# Side-chain swaps in a minibinder against an AdoMet activation domain

The surface this binder covers lies on an AdoMet activation domain-containing protein from Bacillota. It comprises a helical patch of mixed nonpolar and acidic side chains, a loop near the amino terminus and the edge of a strand. All structures and binding outcomes here are computed, with verdicts drawn from predicted interfaces rather than measurements.

Target sequence: MIEQVIRLIQGDPQDQKLKETIKEMLKDIENSCPFRIQYRIEPIKKSNRGFLCQRSQLLLEGNLADTMLRTCDQIVVLVCTLGYPFEQKLAYYAQKDVALSLIWDACGSIWIENQLDQFEKELSVSYLTDRFSCGYGDLPLSLQNQIVSSLPNIGIHVLPSHMMYPTKSVSAFLGISSQKQPARIKGCAYCTMNKHCPYKKKEKNCGI

Starting binder, 80 residues: DRFEEVAERQGKRNSRTVSRYYDPSTMEIKVEKLDENSARVTITIEPLPSKKGFKRIVLTMDLKEKDGEIRIVSAKGTSQ

The two are predicted to dock like this:
């Protein structure tokens, strides 16, 4: 995880003080920011408008959904968060030293991604696509409130901007398929930073 | 310019990170090239009007290019 955080913030991998700061922050997240998740698995059907989740009636329109779900007959719909304890420290660091708040935020991003990776390993399903989310590619961010409201409440609120609060929260989909999925696709082709991503040419995933 | 691309990315990251308390529309990014392989980036953001007692933040970052990669070799935030 330390190296993933350094890559995310474009830090110097030789900076031992930075490594120690990251190590302490990751330990603080583990001890004080409990990971909370809610999810649902439901059938999907292709329609003329996109992929329709059969229980929730969520409609996933556009090219991103078509690419990710074309071989899938089920979908995982999830929300997760590191909660208000993470948010409180973000605010504390922002006033103390905003450079520390950026490291803390990156630590939270890597931590929640690693928690999601562990969650996926524990699912007893055939093959999973990579995670993808509304607001990426052409998948409308306006789906955010429907996703969050369709799952048991874990303290996530959707703002008028469609952003989630607390800020270290994730909503995502994973397709379930009987066919093996490309392992290297982490949504990089649909990332808003794709053209400028420092990891793309090195065939590495940024972990977001 | 690659230094300006990194500065813009870090500015967007900073503004999102603190957007609960700070107004992203006030963000200003200044890039000062120090030599062929280094730059200093200064990012400033004003607090939201509703957040009394919050001060303007200033993030200063030193960037260095080495082996085709740009890295942040120092960073410091202050409040004013």
């Amino acid at each position: 995880m330390i190296e993933q955080v350094i890559r995310l913030i474009q830090g110097d991998p030789q900076d031992q003080k930075l490594k120690e700061t990251i190590k302490e922050m990751l330990k603080d997240i583990e001890n004080s920011c409990p990971f909370r998740i809610q999810y649902r698995i439901e059938p999907i059907k292709k329609s003329n408008r996109g992929f329709l989740c059969q229980r929730s009636q969520l409609l996933l329109e556009g090219n991103l959904a078509d690419t990710m779900l074309r071989t899938c007959d089920q979908i995982v719909v999830l929300v997760c968060t590191l909660g208000y304890p993470f948010e409180q420290k973000l605010a504390y660091y922002a006033q103390k030293d905003v450079a520390l708040s950026l490291i803390w935020d990156a630590c939270g991003s890597i931590w929640i991604e690693n928690q999601l990776d562990q969650f996926e390993k524990e699912l007893s399903v055939s093959y999973l696509t990579d995670r993808f989310s509304c607001g990426y590619g052409d998948l409308p961010l306006s789906l955010q409130n429907q996703i969050v409201s369709s799952l048991p409440n874990i303290g996530i609120h959707v703002l008028p901007s469609h952003m989630m609060y607390p800020t270290k929260s994730v909503s995502a989909f994973l397709g379930i398929s009987s066919q093996k999925q490309p392992a290297r696709i982490k949504g990089c082709a649909y990332c808003t930073m794709n053209k400028h991503c420092p990891y793309k040419k090195k065939e590495k995933n940024c972990g977001i | 310019d690659r230094f300006e691309e990194v500065a813009e990315r870090q500015g967007k990251r900073n503004s999102r990170t603190v957007s609960r308390y700070y107004d992203p529309s006030t963000m200003e990014i200044k890039v000062e090239k120090l030599d062929e392989n280094s730059a200093r980036v200064t990012i400033t953001i004003e607090p939201l009007p509703s957040k009394k007692g919050f001060k303007r933040i200033v993030l200063t970052m030193d960037l260095k290019e080495k082996d085709g990669e740009i890295r942040i070799v120092s960073a410091k935030g202050t409040s004013q």

Each round alters the incumbent, the best design so far, and is judged against it.

## Round 1: F54Y

With F54Y, the predicted affinity of the binder for the target stays about where it was. Binder loop residue Phe54 rests against target Gln95, and tyrosine does likewise, its hydroxyl finding no partner on the target. Binder Ser79 loses its hydrogen bond to the Gln95 backbone. Phenylalanine stays.

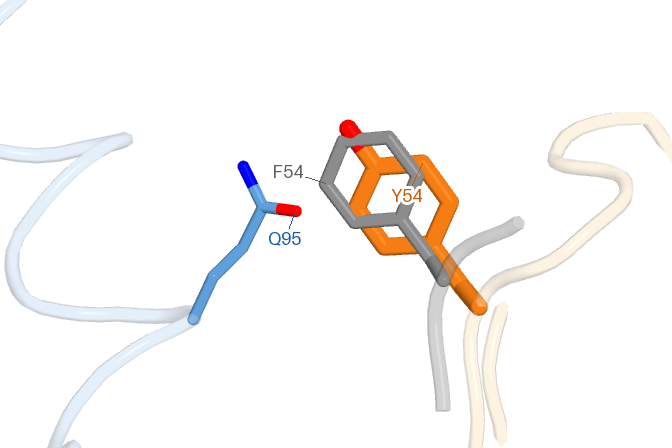
F54Y beside target Gln95, with the old side chain in gray, the new in orange and target residues in blue. Each close-up shows one of several predicted models, with close polar atoms joined by dashes; the text follows the consensus of the predictions, so the two can differ.

## Round 2: I72W

I72W likely makes the binder neither tighter nor looser. Ile72, on the binder's fourth strand, pairs backbone to backbone with target Gln10. Tryptophan keeps that bond, adds another to target Asp12 and lies against target Ile9, Gln10, Gly11 and Ile103. These extra contacts bring no evident benefit, and isoleucine remains.

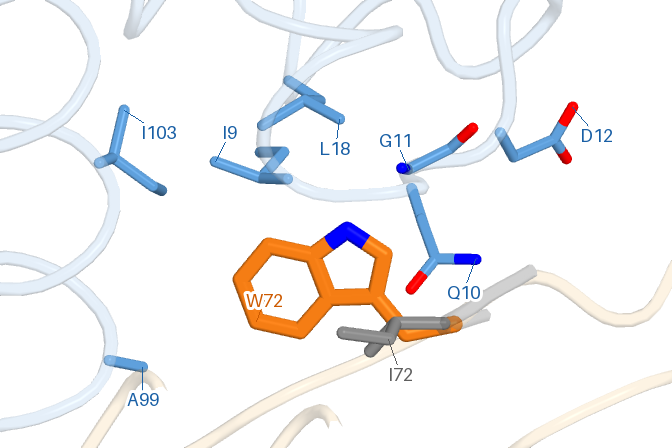
I72W with target residues Ile9 to Asp12 and Ile103.

## Round 3: F54H

If F54H is made, binding is likely to be comparable. Histidine preserves the packing on target Gln95 and adds a hydrogen bond to it, while binder Ser79 loses its bond and binder Thr17 its packing on target Asp105. Any of the three rings seems adequate here, and the incumbent stands.

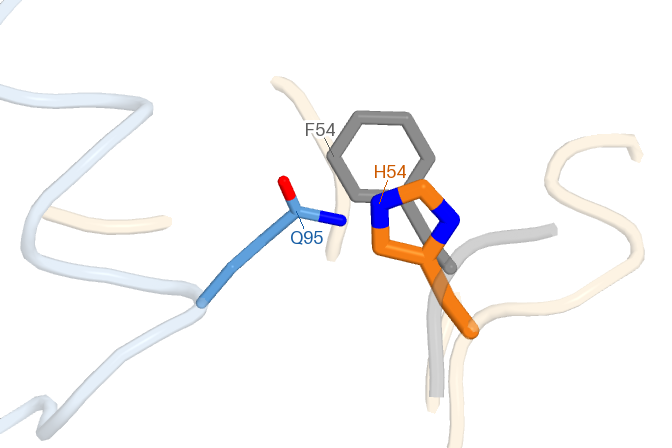
F54H beside target Gln95.

## Round 4: R13F

As a variant of the incumbent, R13F is predicted to be a much weaker binder. Arg13, in the binder's first helix, lies against target Leu102 and hydrogen-bonds to its backbone. Phenylalanine cannot donate that bond and only grazes target Ile9 and Asp105, which probably explains why the swap fails.

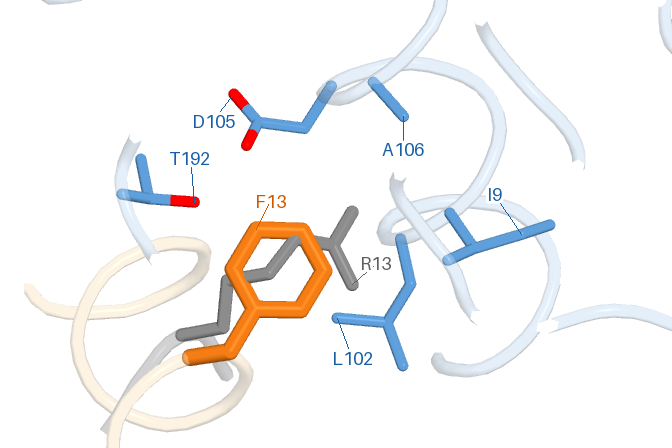
R13F with target Ile9, Leu102 and Asp105.

## Round 5: T17K, K76W and G77K

With T17K, K76W and G77K, predicted affinity falls sharply. Binder Thr17 had nestled against target Leu90, Leu102 and Asp105, hydrogen-bonding to the last. On the binder's fourth strand, Lys76 had skimmed target Asp97 and Ala99, and the Gly77 backbone had bonded to Asp97. The variant cannot be placed reliably on the target and is discarded. Crowding is plausible, but no single swap can be blamed.

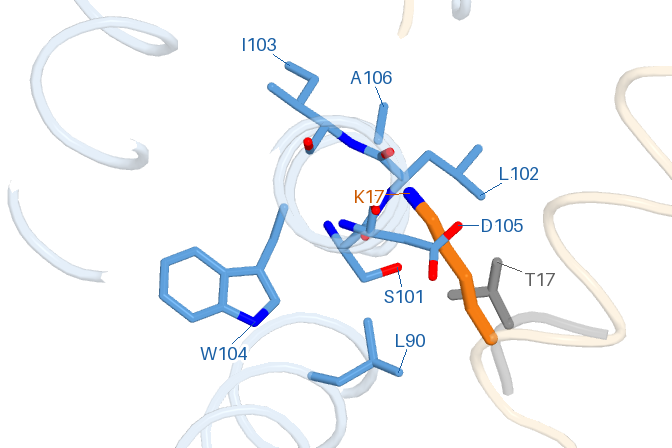
T17K laid onto the earlier design's pose, with target Leu90, Leu102 and Asp105.

## Round 6: R13Q

R13Q likely makes the binder looser. Glutamine can donate hydrogen bonds, but it is shorter than arginine and uncharged, and it loses the hold on target Leu102 without finding another lasting contact. Both replacements suggest that this position needs arginine's reach and perhaps its charge, so Arg13 stays.

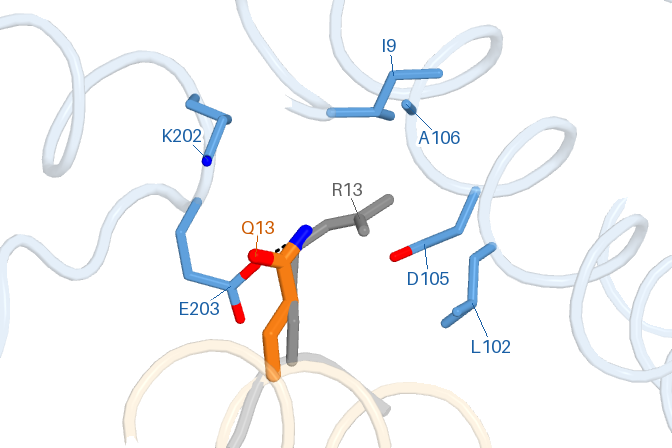
R13Q with target Leu102 and Asp105.

## Round 7: K76E

If K76E is made, binding is likely to be far poorer. Although binder Lys76 only brushes target Asp97 and Ala99, the glutamate variant has no dependable modelled position on the target. Repulsion from Asp97 is a reasonable inference, since the swap puts two acids close together. Lysine is retained.

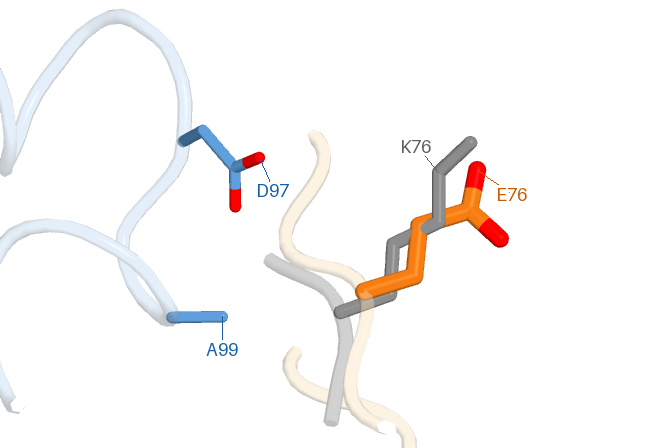
K76E near target Asp97 and Ala99.

## Round 8: L59Y

L59Y is expected to be a much weaker binder than the incumbent. Leu59, on the binder's third strand, packs against target Val98 and Ala99. Tyrosine also reaches target Leu102, but binder Arg9 and Gln10 lose their hydrogen bonds to target Gln10, and binder Arg71 its bond to target Gly11. The larger ring may shift the binder against the amino-terminal loop. Leucine stays.

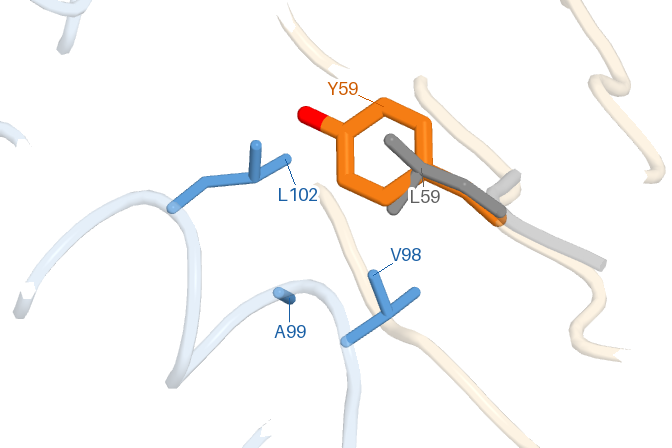
L59Y against target Val98, Ala99 and Leu102.

## Round 9: F54N, A75Y and S79Y

With F54N, A75Y and S79Y, predicted affinity falls. Binder Asn54 gives up the packing on target Gln95. On the binder's fourth strand, Tyr75 covers target Ala99 and Leu102, where alanine hardly reached Ala99, and Tyr79 trades serine's bond to the Gln95 backbone for bonds to those of target Ala94, Asp97 and Val98. However, binder Leu59 and Gly77 lose their contacts, suggesting that the added bulk displaces them. All three swaps are dropped.

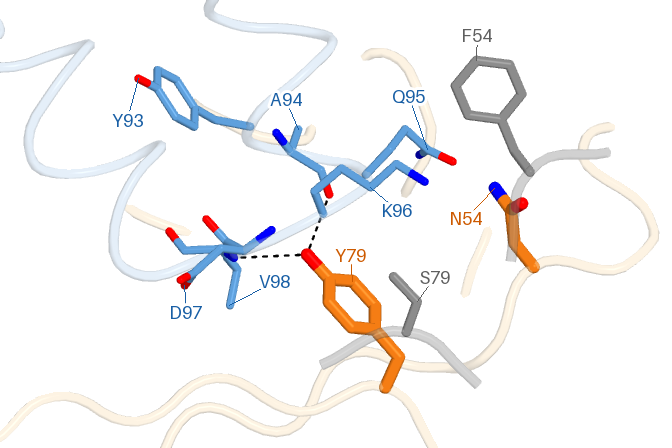
S79Y and F54N with target residues Tyr93 to Val98.

## Round 10: R9M, I72L and A75L

R9M, I72L and A75L together likely make the binder far looser. Binder Arg9, in the first helix, had bonded to target Gln10 and leaned on target Met193; methionine cannot supply the same bond. The leucines replace the strand residues beside target Gln10 and Ala99. No credible arrangement of the complex emerges, so the cause is unresolved and the incumbent stands.

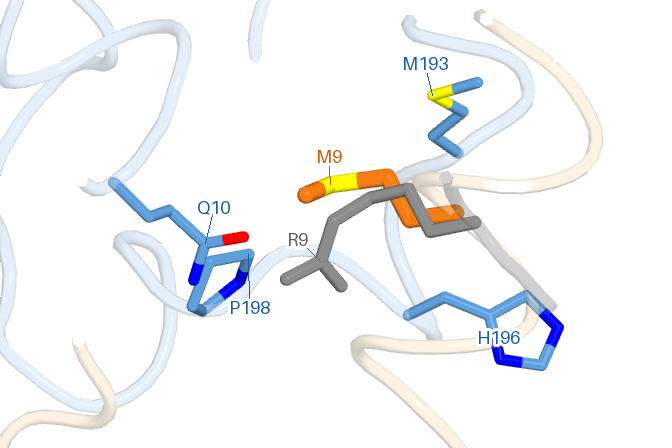
R9M with target Gln10 and Met193.

## Round 11: R20H

If R20H is made, binding is likely to be better. Binder loop residue Arg20 lay against target Glu87 and Tyr165. Histidine keeps the Tyr165 contact and hydrogen-bonds to target Thr167, while binder Tyr21 gains a bond to Glu87. The compact polar ring appears to suit this site and may free Glu87 for its new partner. This variant becomes the incumbent.

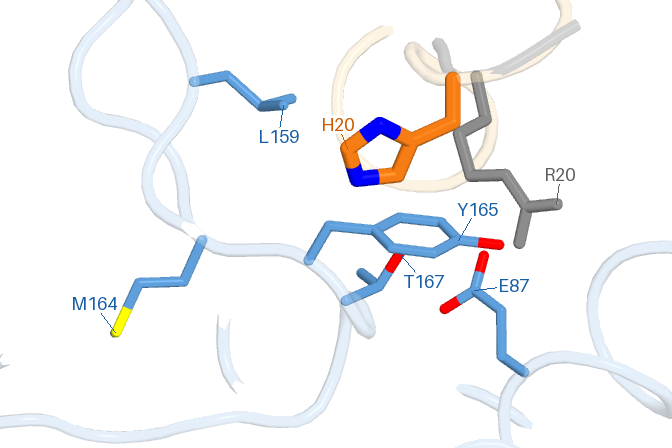
R20H with target Glu87, Tyr165 and Thr167.

## Round 12: V18I, Y21F and A75R

The variant with V18I, Y21F and A75R is predicted to be a much weaker binder. Binder Ile18, like valine, scarcely meets target Ala94, Val98 and Ser101. Binder Phe21 still rests on target Ala91 but lacks the hydroxyl that bonded to target Glu87. Binder Arg75 reaches target Ile9 and bonds to its backbone, while binder Arg13 loses target Leu102 and binder Lys76 loses a salt bridge to target Asp97. Any of these losses could contribute, and the set is rejected.

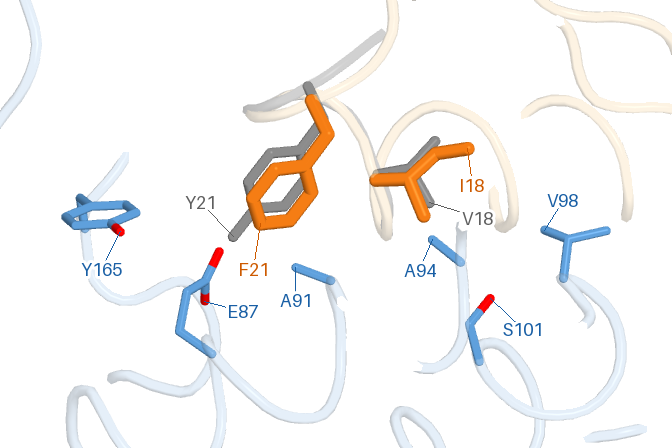
Y21F and V18I with target Glu87, Ala91, Ala94 and Val98.

## Round 13: V18L, K66R and R71F

With V18L, K66R and R71F, predicted affinity rises. Binder Leu18, in the first helix, remains marginal to the interface. On the binder's third strand, Arg66 forms a salt bridge with target Asp12, where lysine had no stable partner. Binder Phe71 extends arginine's packing on target Gly11 and Pro13 to Asp12, which binder Val73 also now touches. A better fit to this loop is plausible, though credit cannot be divided. All three swaps are carried forward.

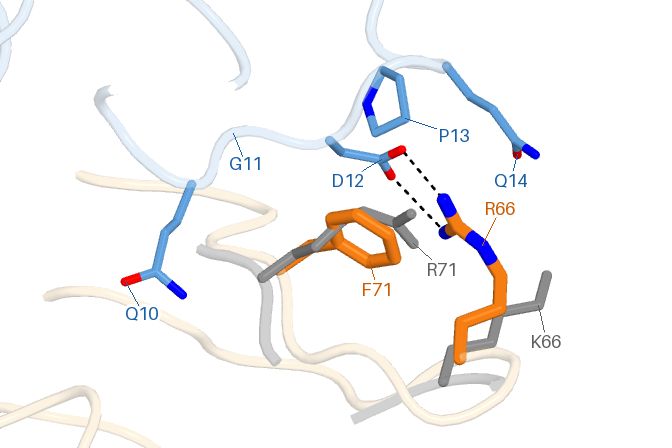
R71F and K66R along target residues Gln10 to Gln14.

## Round 14: I57V

I57V likely leaves the binder neither tighter nor looser. On the binder's third strand, valine packs against target Val98 as isoleucine did, so the extra carbon seems dispensable. Binder Tyr21 gains contact with target Leu90, and binder Val73 loses target Asp12. Isoleucine stays.

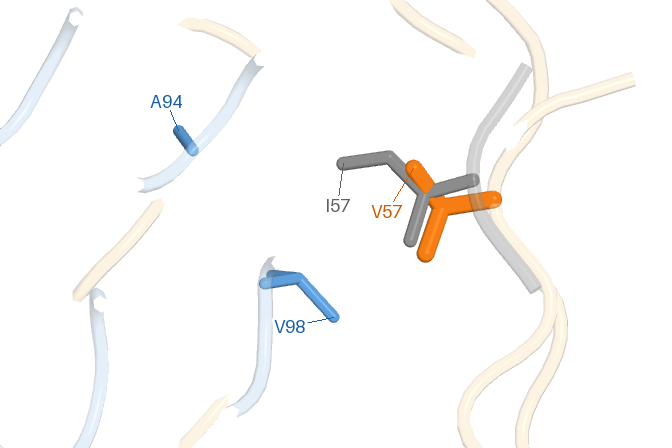
I57V beside target Ala94 and Val98.

## Round 15: R66Y, F71Y and A75V

If R66Y, F71Y and A75V are made, binding is likely to be poorer. Binder Tyr66 replaces the salt bridge to target Asp12 with a hydrogen bond, and binder Tyr71 loses contact with target Gly11. Binder Val75 packs on target Ala99, but binder Leu59 loses that contact and binder Gly77 its bond to target Asp97. Lost charge pairing or crowding could be responsible. None is kept.

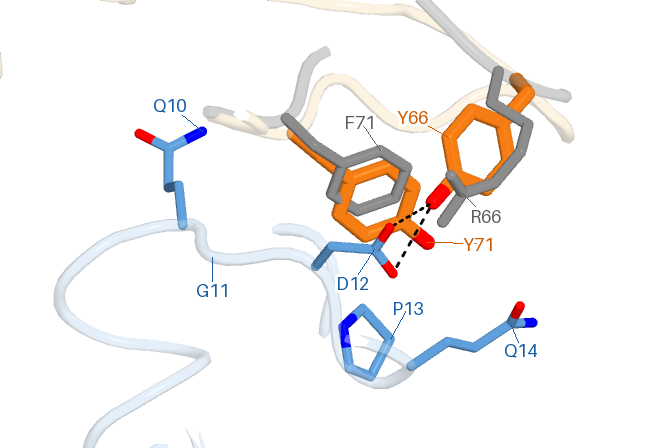
F71Y and R66Y with target Gly11, Asp12 and Pro13.

## Round 16: N14L

As a variant of the incumbent, N14L is predicted to be a stronger binder. Asn14, in the binder's first helix, lay against target Leu102, and leucine presumably offers that nonpolar side chain a better match. Binder Leu18 now packs on target Ala94, and binder Tyr22 bonds to target Gln95, although binder Gly53 loses a bond to it. The swap is adopted.

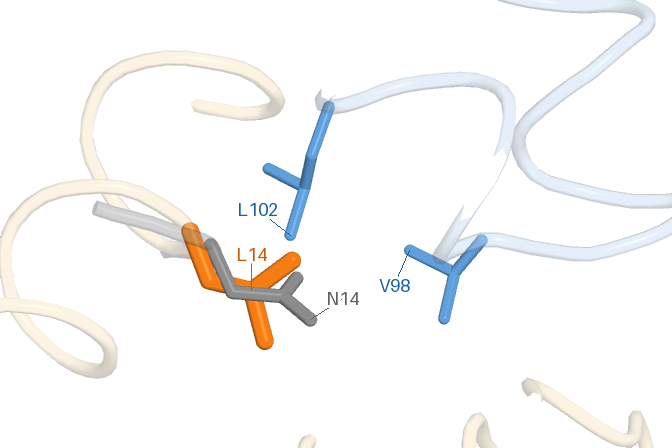
N14L beside target Val98 and Leu102.

## The resulting design

The best design overall carries N14L, V18L, R20H, K66R and R71F. It is predicted to bind far better than the starting design, with a confidently modelled interface.

Final binder: DRFEEVAERQGKRLSRTLSHYYDPSTMEIKVEKLDENSARVTITIEPLPSKKGFKRIVLTMDLKERDGEIFIVSAKGTSQ

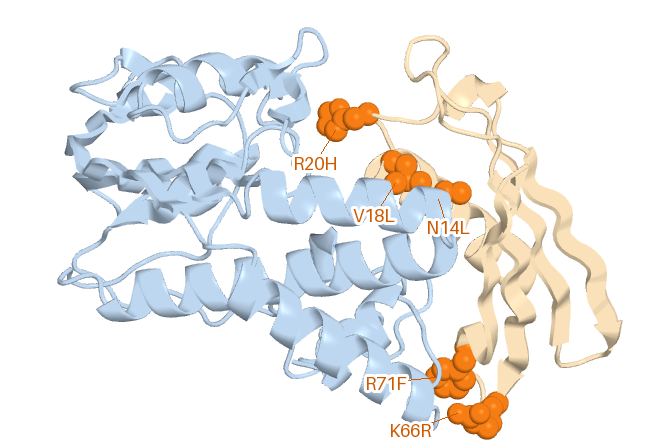
The final complex, with the target in pale blue, the binder in pale orange and side chains that differ from the start as orange spheres.

## What the target asks of a binder

On the helical patch, the predictions favor aliphatic side chains of moderate size: binder Leu14 against target Leu102, and binder Leu59 and Ile57 (or valine) against target Val98. Polar contacts border them. Binder Arg13 bonds to the Leu102 backbone and, in the final model, pairs with target Asp105, which binder Thr17 also engages. Binder Lys76 places a positive charge near target Asp97.

At the margins, the models favor binder His20 against target Tyr165 and Thr167, with binder Tyr21 bonding to target Glu87. The target's amino-terminal loop takes hydrogen bonds from binder Arg9 and the backbone of position 72. It also appears suited to binder Arg66 and Phe71, although these were introduced together with Leu18. Binder position 54 tolerates several rings.

The predictions argue against phenylalanine or glutamine at binder position 13, tyrosine at 59 and an acid at 76. Every variant enlarging binder Ala75 also fared worse, though always alongside other swaps. Added contacts count for little in these models when they come at the expense of existing ones.